A proline near the start of a short helix marks this site on a FeoA-like domain-containing ferrous iron transporter protein from the Bacteroidota/Chlorobiota group. Around it lie leucine, methionine and asparagine side chains, and beyond them a threonine-rich stretch near the N terminus. The binder is an antibody Fv. All structures and effects on binding described here come from computation, with no measurement behind them.

Target: MIVPLTTTKIGEQVRVSCLNCTSEDTCRLQELGCVEGATGTVVSNQKNIILQVGECRLAITHPLAMNILVEPVSKKK

Starting design: VH: QVQLQQWGAGLLKPSETLSLTCAVYGGSFRHQISSWIRQPPGKGLEWIGEIDQSGSTLYNPSLKSRVTMSVDTSKNQFSLKVSSVTAADTAVYFCARFDADKGVNFVWGKGTTVTVSS VL: QSVLTQPPSASGTPGQRVSISCSGSSSNIGRSGVWWYQQLPGTAPKLLIFVNNKRPSGVPDRFSGSKSGTSASLAISGLRSEDEADYYCAAGDVTLDAYVFGTGTKVTVL

Backbone model:
């Protein structure tokens, strides 16, 4: 199921499905390793969403994050 | 399916506080984000703000000084207050809830007409 | 107040294709995805398109969206009388840290 990043909970693992919402922010995210297919963990979801991808933490505002589509990573148990 | 029911006082005098409540029926296990949007008569839509289930808010900067939103998670309700109203606050006020349980949707209430008279 | 600019009206006959433009700036459409809403007369808006070109469940594929630069477009192919409504674009704005709506377009089916 593909959902906006803003609907995720703290600690949830997600796979980035769509970054086509912005060109400038897409380039910046890609330079930090956040490309389509990348996995990350939601560290915070308050005013900004903090997404950790590898060793990096990315701060994304809610109006931008509403357009970043992710797939929650299912794991058994 | 998510359904919204909204209510509140529809006729106000200048300087009063507008207070509206929206109840949500149907559930989501997703992080819930609820919004208020208004539409003055014959005009377009204006976003007022959003609130999540933890009470974290984001407001339209032009309204921020007068707007307060709150949630009551035990009743699955969220509310809007707009202080010091004027005729410019006359509008239909919609609540809305983001729903992603079975795909992305943004579900709107039917609206509450608020009139500020002199 | 920052808004997205739309033509005030558009019209077509049944079966035609109608396009609605939405013009913004580098702080909104240029950096954020575009959402479209349909508002039938006397009703609340309904989500029609999200993240530029994606349709919610139940929205027919004759509705399509696109974005290029700081502008977006909604297309309605196979126009039907029930498509007569007001249409609004919306986007996040990174300078305002807020959401902004378009000015609205009334579609008339002739």

Binder residues carry H: for the heavy chain or L: for the light chain, and target residues have no prefix. Numbering is sequential along each chain. At the start, CDR-H1 lies along T6, T7, K9 and E12, while the light chain covers P63, M66, N67 and L69. Each mutant is made from the working design, the best so far, and compared with it.

## Mutant 1

With L:V94L, predicted affinity is higher, and the mutation is carried forward. The valine in CDR-L3 only grazes L64, whereas leucine rests against both P63 and L64. Its extra reach probably lets it cover more of this nonpolar patch, although H:F98 loses contact with M66.

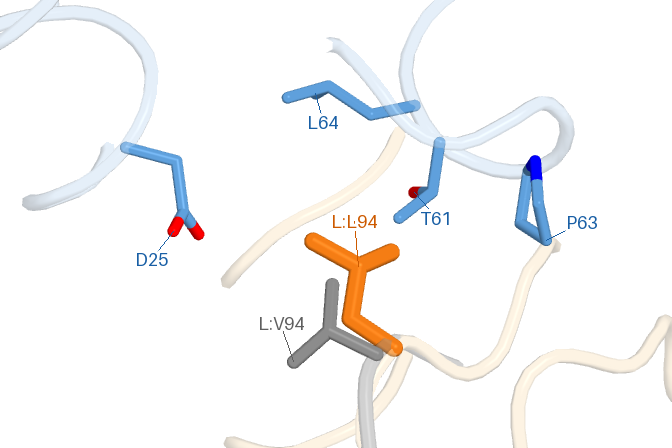
L:V94L, with the old side chain in gray, the new one in orange, and target residues D25, T61, P63 and L64 in blue. Here and below, any dashes link polar atoms that lie close in one sampled model; the text follows the consensus of the predictions, so the two can differ.

## Mutant 2

H:I33N + L:F50Y scores about level with the working design and is not kept. In CDR-H1, isoleucine's contact with T6 gives way to a hydrogen bond from asparagine to H62. The framework tyrosine lies against L69 as phenylalanine does. The mutations may each be neutral, or their effects may cancel.

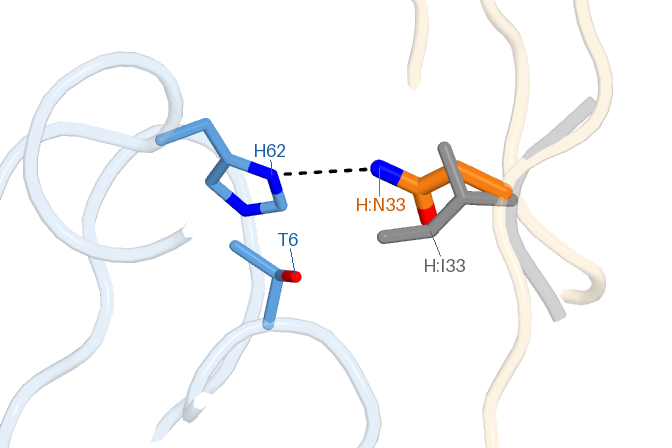
H:I33N beside target residues T6 and H62.

## Mutant 3

H:H31T is expected to be a weaker binder, so histidine stays. In CDR-H1 it touches T7, T8 and N45, and its backbone hydrogen-bonds to that of T7. Threonine makes no lasting contact, and the backbone hydrogen bond from H:F29 to K9 also goes. A short, branched side chain seems a poor substitute for the ring.

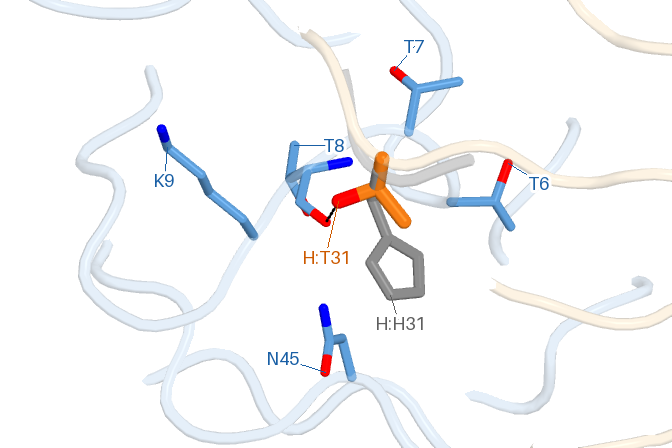
H:H31T with target residues T6 to K9 and N45.

## Mutant 4

By the model, L:V51L + L:D93S is far less likely to bind, and it is dropped. In the working design, the CDR-L2 valine sits against N67 and L69, and the CDR-L3 aspartate skims P63. The mutant cannot be placed reliably on the target, so there are no new contacts to explain the loss or assign it to either mutation.

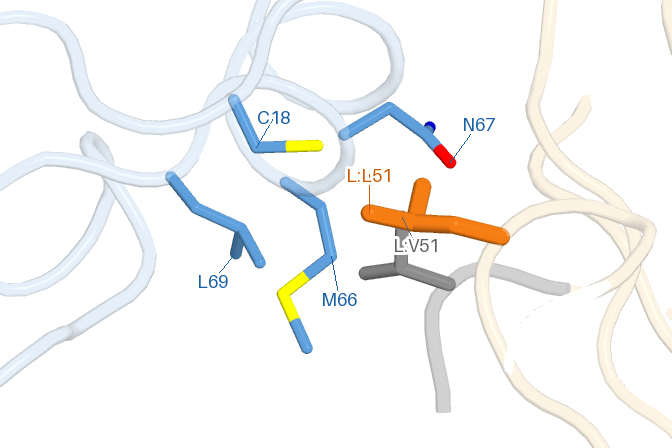
L:V51L with target residues C18, M66, N67 and L69.

## Mutant 5

The predicted effect of H:D101N + L:Y99V is negative, and neither mutation is kept. The CDR-L3 tyrosine covers P63 and M66, while the CDR-H3 aspartate only brushes M1. Neither replacement holds a contact, and the binder shifts on the target. Losing the aromatic ring is the likelier cause, though it is not tested alone.

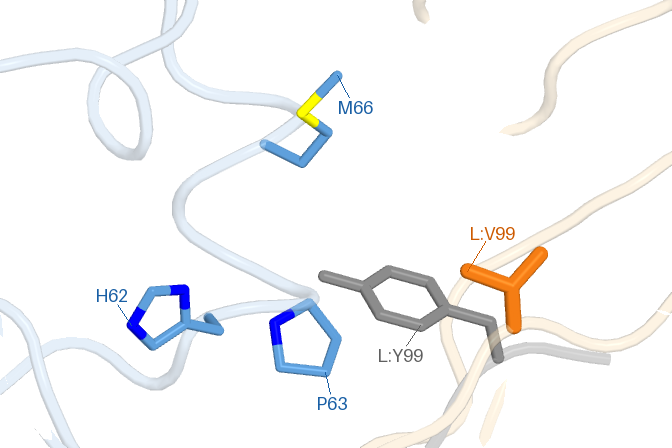
L:Y99V near target residues H62, P63 and M66.

## Mutant 6

H:R30E + L:Y99Q scores below the working design and is set aside. The CDR-H1 arginine leans on T7 and forms a salt bridge with E12; glutamate, which shares the charge of E12, does neither. Glutamine retains only a trace of tyrosine's contact with P63, and the pose moves. Either loss could account for the result.

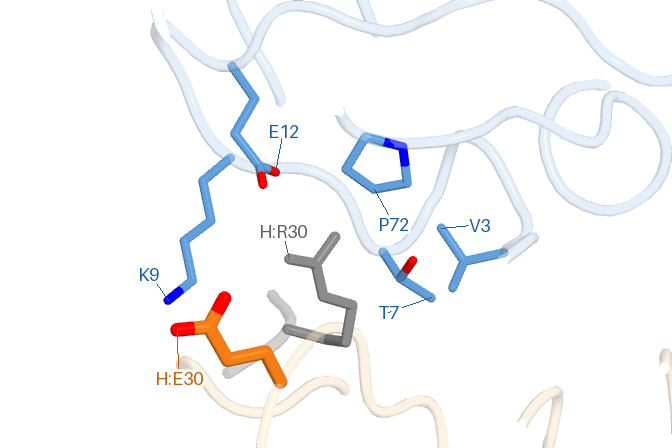
H:R30E with target residues T7, K9 and E12.

## Mutant 7

For H:R30D + L:Y99Q, predicted affinity is lower, leaving the working design unchanged. Aspartate forms a salt bridge with K9 in place of arginine's with E12, but glutamine hardly reaches P63 and M66. The new charge pair apparently cannot make up for what is lost with the arginine and tyrosine.

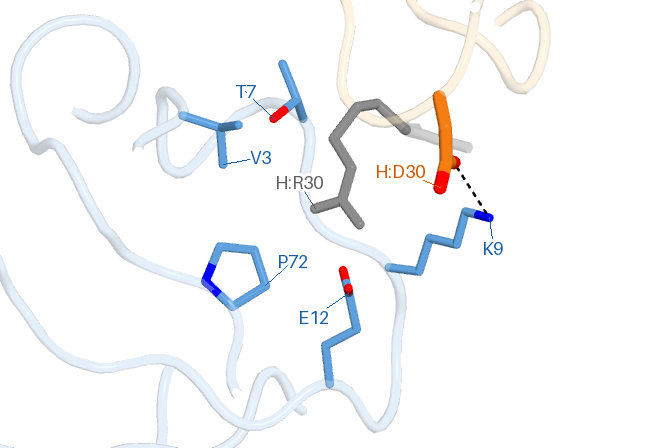
H:R30D with target residues T7, K9 and E12.

## Mutant 8

H:H31Q + L:D97Y is less likely to bind, by the model, and is discarded. Glutamine loses histidine's hold on T7, T8 and N45. In CDR-L3, tyrosine settles against K47 and T61, where aspartate only skims T61 and P63, and L:S32 loses a hydrogen bond to the P63 backbone. Mutant 3 suggests that removing the histidine contributes, but the tyrosine's own effect is unknown.

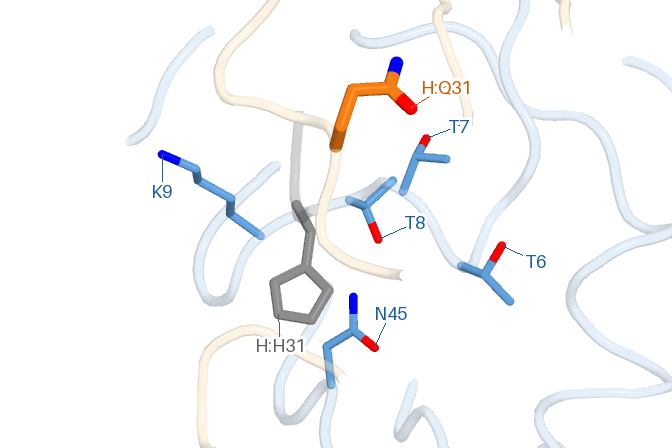
H:H31Q beside target residues T7, T8 and N45.

## Mutant 9

H:H31L has a negative predicted effect and is not adopted. Leucine preserves the backbone hydrogen bond to T7 and the contacts with T7 and N45, but misses T8, and L:S32 again loses its bond to P63. Together with threonine and glutamine, this suggests that histidine's flat, polar ring offers something that bulk or polarity alone does not.

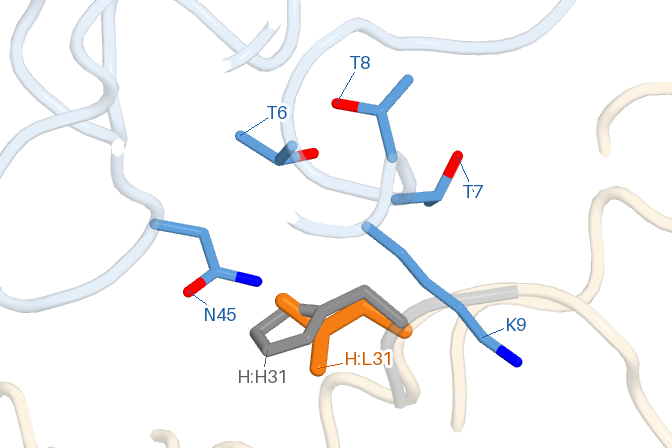
H:H31L beside target residues T7, T8 and N45.

## Mutant 10

H:D52N scores above the working design and replaces it. The CDR-H2 aspartate lightly touches N45 and Q46, and asparagine just brushes N45. Meanwhile H:H31 gives up N45 and its backbone bond to T7 for contact with V3 and a hydrogen bond to E12, and H:F29 lets go of K9. The same rearrangement appears in mutants 5 to 7, so the contacts do not clearly explain the gain. A neutral amide may simply cost less to shield from water than a carboxylate.

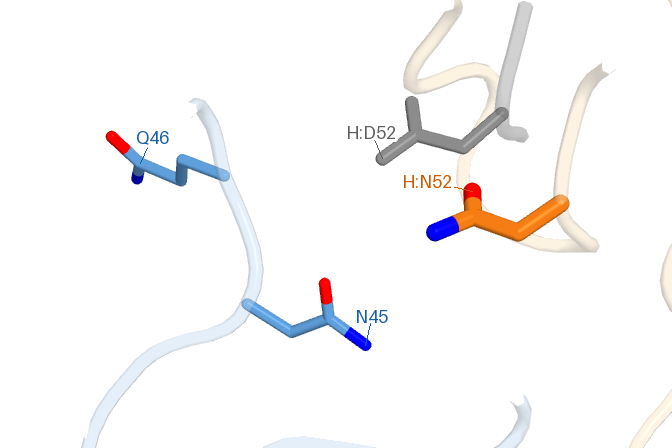
H:D52N near target residues N45 and Q46.

## Mutant 11

H:L58K + L:G92N is expected to be a far weaker binder and is dropped. Both original residues face P63, the CDR-H2 leucine closely and the CDR-L3 glycine marginally. No dependable pose emerges for the mutant. A charge beside the nonpolar proline, or crowding where glycine leaves room, could be responsible, but both are conjecture.

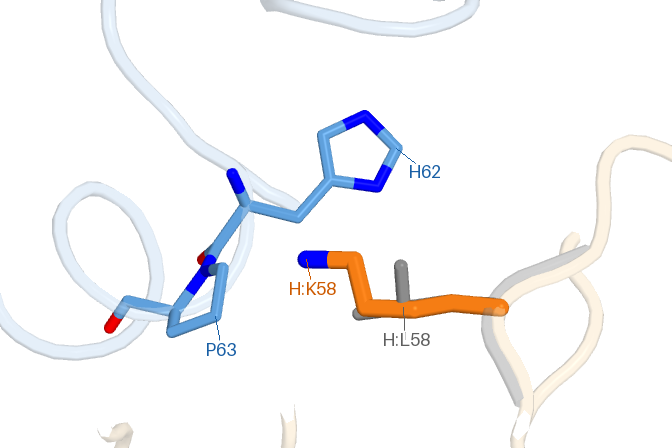
H:L58K, laid onto the working design's pose, with target residues H62 and P63.

## Mutant 12

By the model, L:S32T + L:G33D is more likely to bind, and both CDR-L1 mutations join the working design. Serine's hydrogen bond to N67 is replaced by light contacts from threonine to P63, L64 and N67. Aspartate sits against N67, which glycine scarcely reaches. Fuller coverage of this helix may outweigh the lost bond, though neither mutation can be credited alone.

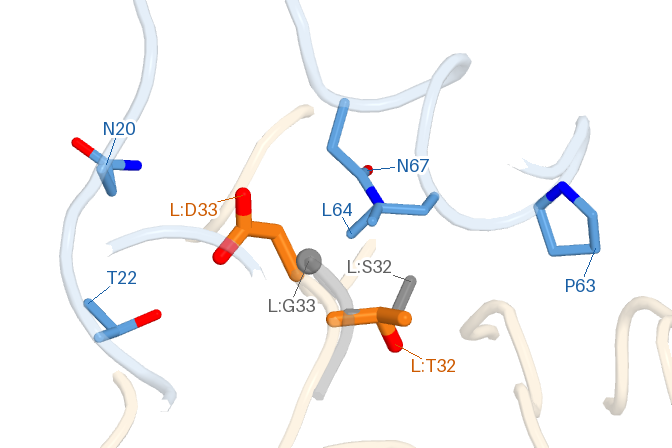
L:S32T + L:G33D with target residues N20, T22, P63, L64 and N67.

## Mutant 13

Predicted affinity is far lower with L:T32F, so threonine stays. Phenylalanine presses onto P63 and L64, where threonine is only in glancing contact. However, L:L94 loses both of those residues, and L:W35 loses its hydrogen bond to N67. The large ring appears to gain its contacts by displacing well-placed neighbours.

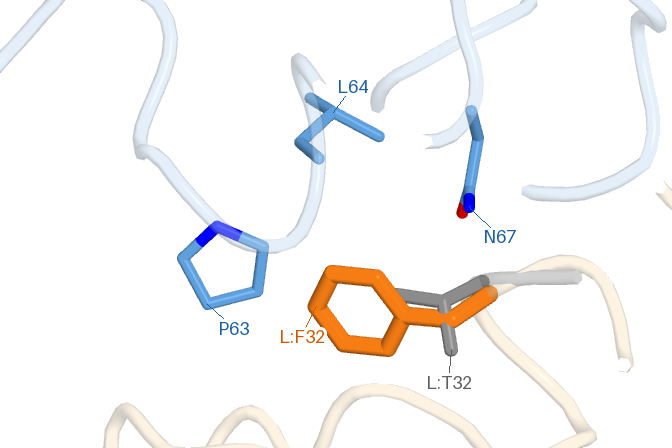
L:T32F beside target residues P63, L64 and N67.

## Mutant 14

H:V104I leaves predicted affinity about the same and is not carried forward. The CDR-H3 valine grazes I2, while isoleucine lies against I2, P4 and L69. The added nonpolar contact brings no clear benefit, and the contacts alone do not say why.

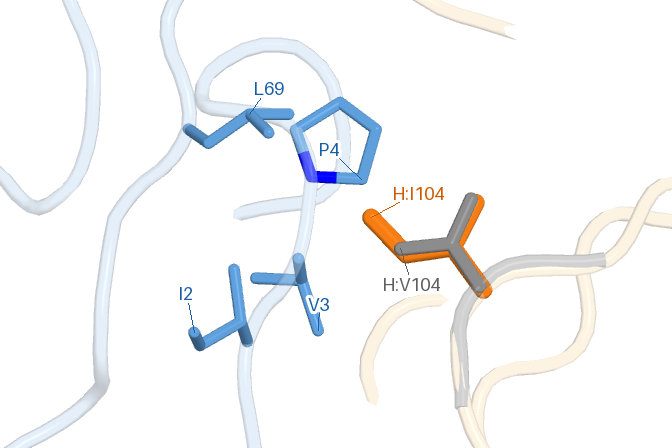
H:V104I with target residues I2, V3, P4 and L69.

## Mutant 15

The predicted effect of H:A100F is roughly neutral, and alanine remains in CDR-H3. Phenylalanine extends alanine's contact with M1 to V3 and P4, while H:F98 trades V3 for M66. The new ring may largely be taking over surface that is already covered.

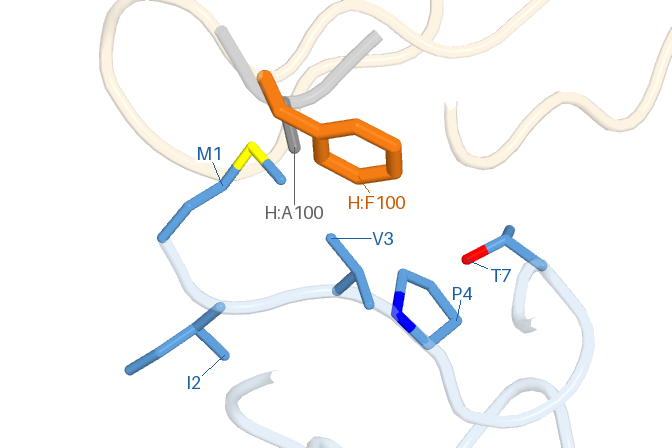
H:A100F with target residues M1 to P4 and T7.

## Mutant 16

H:F29Y + L:L94E scores below the working design and is set aside. Neither aromatic residue at the CDR-H1 position has a stable target contact. Glutamate leaves leucine's place on P63 and L64 to hydrogen-bond with T61, and its charge comes close to D25. Lost nonpolar contact and repulsion plausibly outweigh this bond and new ones from H:Q53 to T7 and L:K67 to T22, although the glutamate is not tested alone.

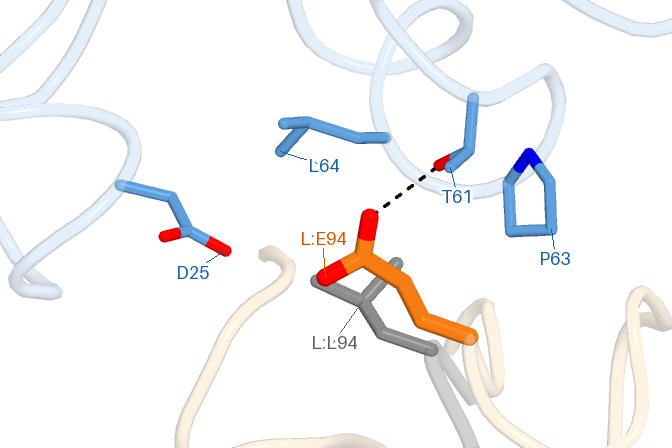
L:L94E with target residues D25, T61, P63 and L64.

## Mutant 17

H:S54D is about as likely to bind as the working design, by the model, and is not kept. The CDR-H2 serine has no persistent contact, and aspartate only just reaches K9. The charges are complementary but form no salt bridge, which may be why little changes.

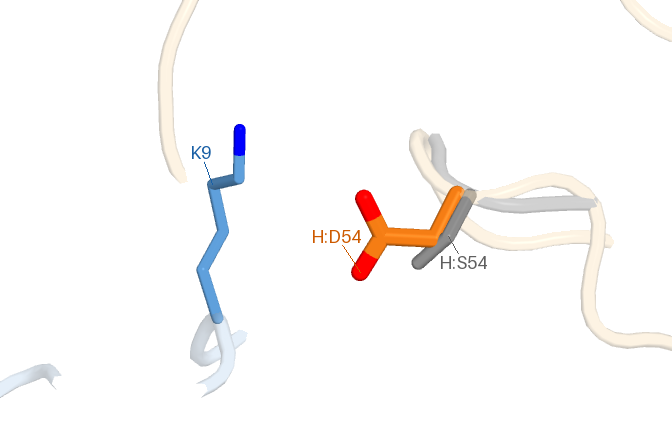
H:S54D near target residue K9.

## The best design and what the predictions favor

The best design of the series is mutant 12, which carries H:D52N + L:S32T + L:G33D + L:V94L. It scores far above the start, and its interface is predicted with confidence.

Final design: VH: QVQLQQWGAGLLKPSETLSLTCAVYGGSFRHQISSWIRQPPGKGLEWIGEINQSGSTLYNPSLKSRVTMSVDTSKNQFSLKVSSVTAADTAVYFCARFDADKGVNFVWGKGTTVTVSS VL: QSVLTQPPSASGTPGQRVSISCSGSSSNIGRTDVWWYQQLPGTAPKLLIFVNNKRPSGVPDRFSGSKSGTSASLAISGLRSEDEADYYCAAGDLTLDAYVFGTGTKVTVL

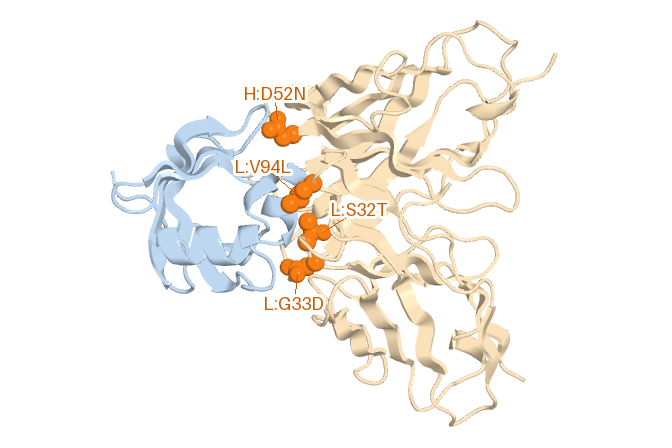
The whole final complex, with the target in pale blue, the binder in pale orange and the side chains that differ from the start as orange spheres.

The predictions favor nonpolar side chains around P63, L64 and M66. Leucine at L:94 does better than the shorter valine. H:L58 and L:Y99 also meet P63, and L:V51 covers nearby L69; mutants that replace them all fare worse, though each carries a second mutation. L:W35, never varied, spans M66 and N67. Next to it, the favored pair is a small threonine at L:32 with aspartate at L:33.

On the other side of the site, the predictions favor histidine at H:31, which in the final complex sits among V3, T7, T8 and P72 and hydrogen-bonds to E12. At H:52 they prefer neutral asparagine, modelled there with a hydrogen bond to the N45 backbone. Extra bulk at H:100 or H:104 gains nothing evident.

The changes to avoid, by these predictions, are a large ring at L:32 and loss of the histidine at H:31. On the less direct evidence of paired mutations, it also seems best to keep the ring at L:99 and to avoid charges at H:58 and L:94, where the binder meets the target's proline.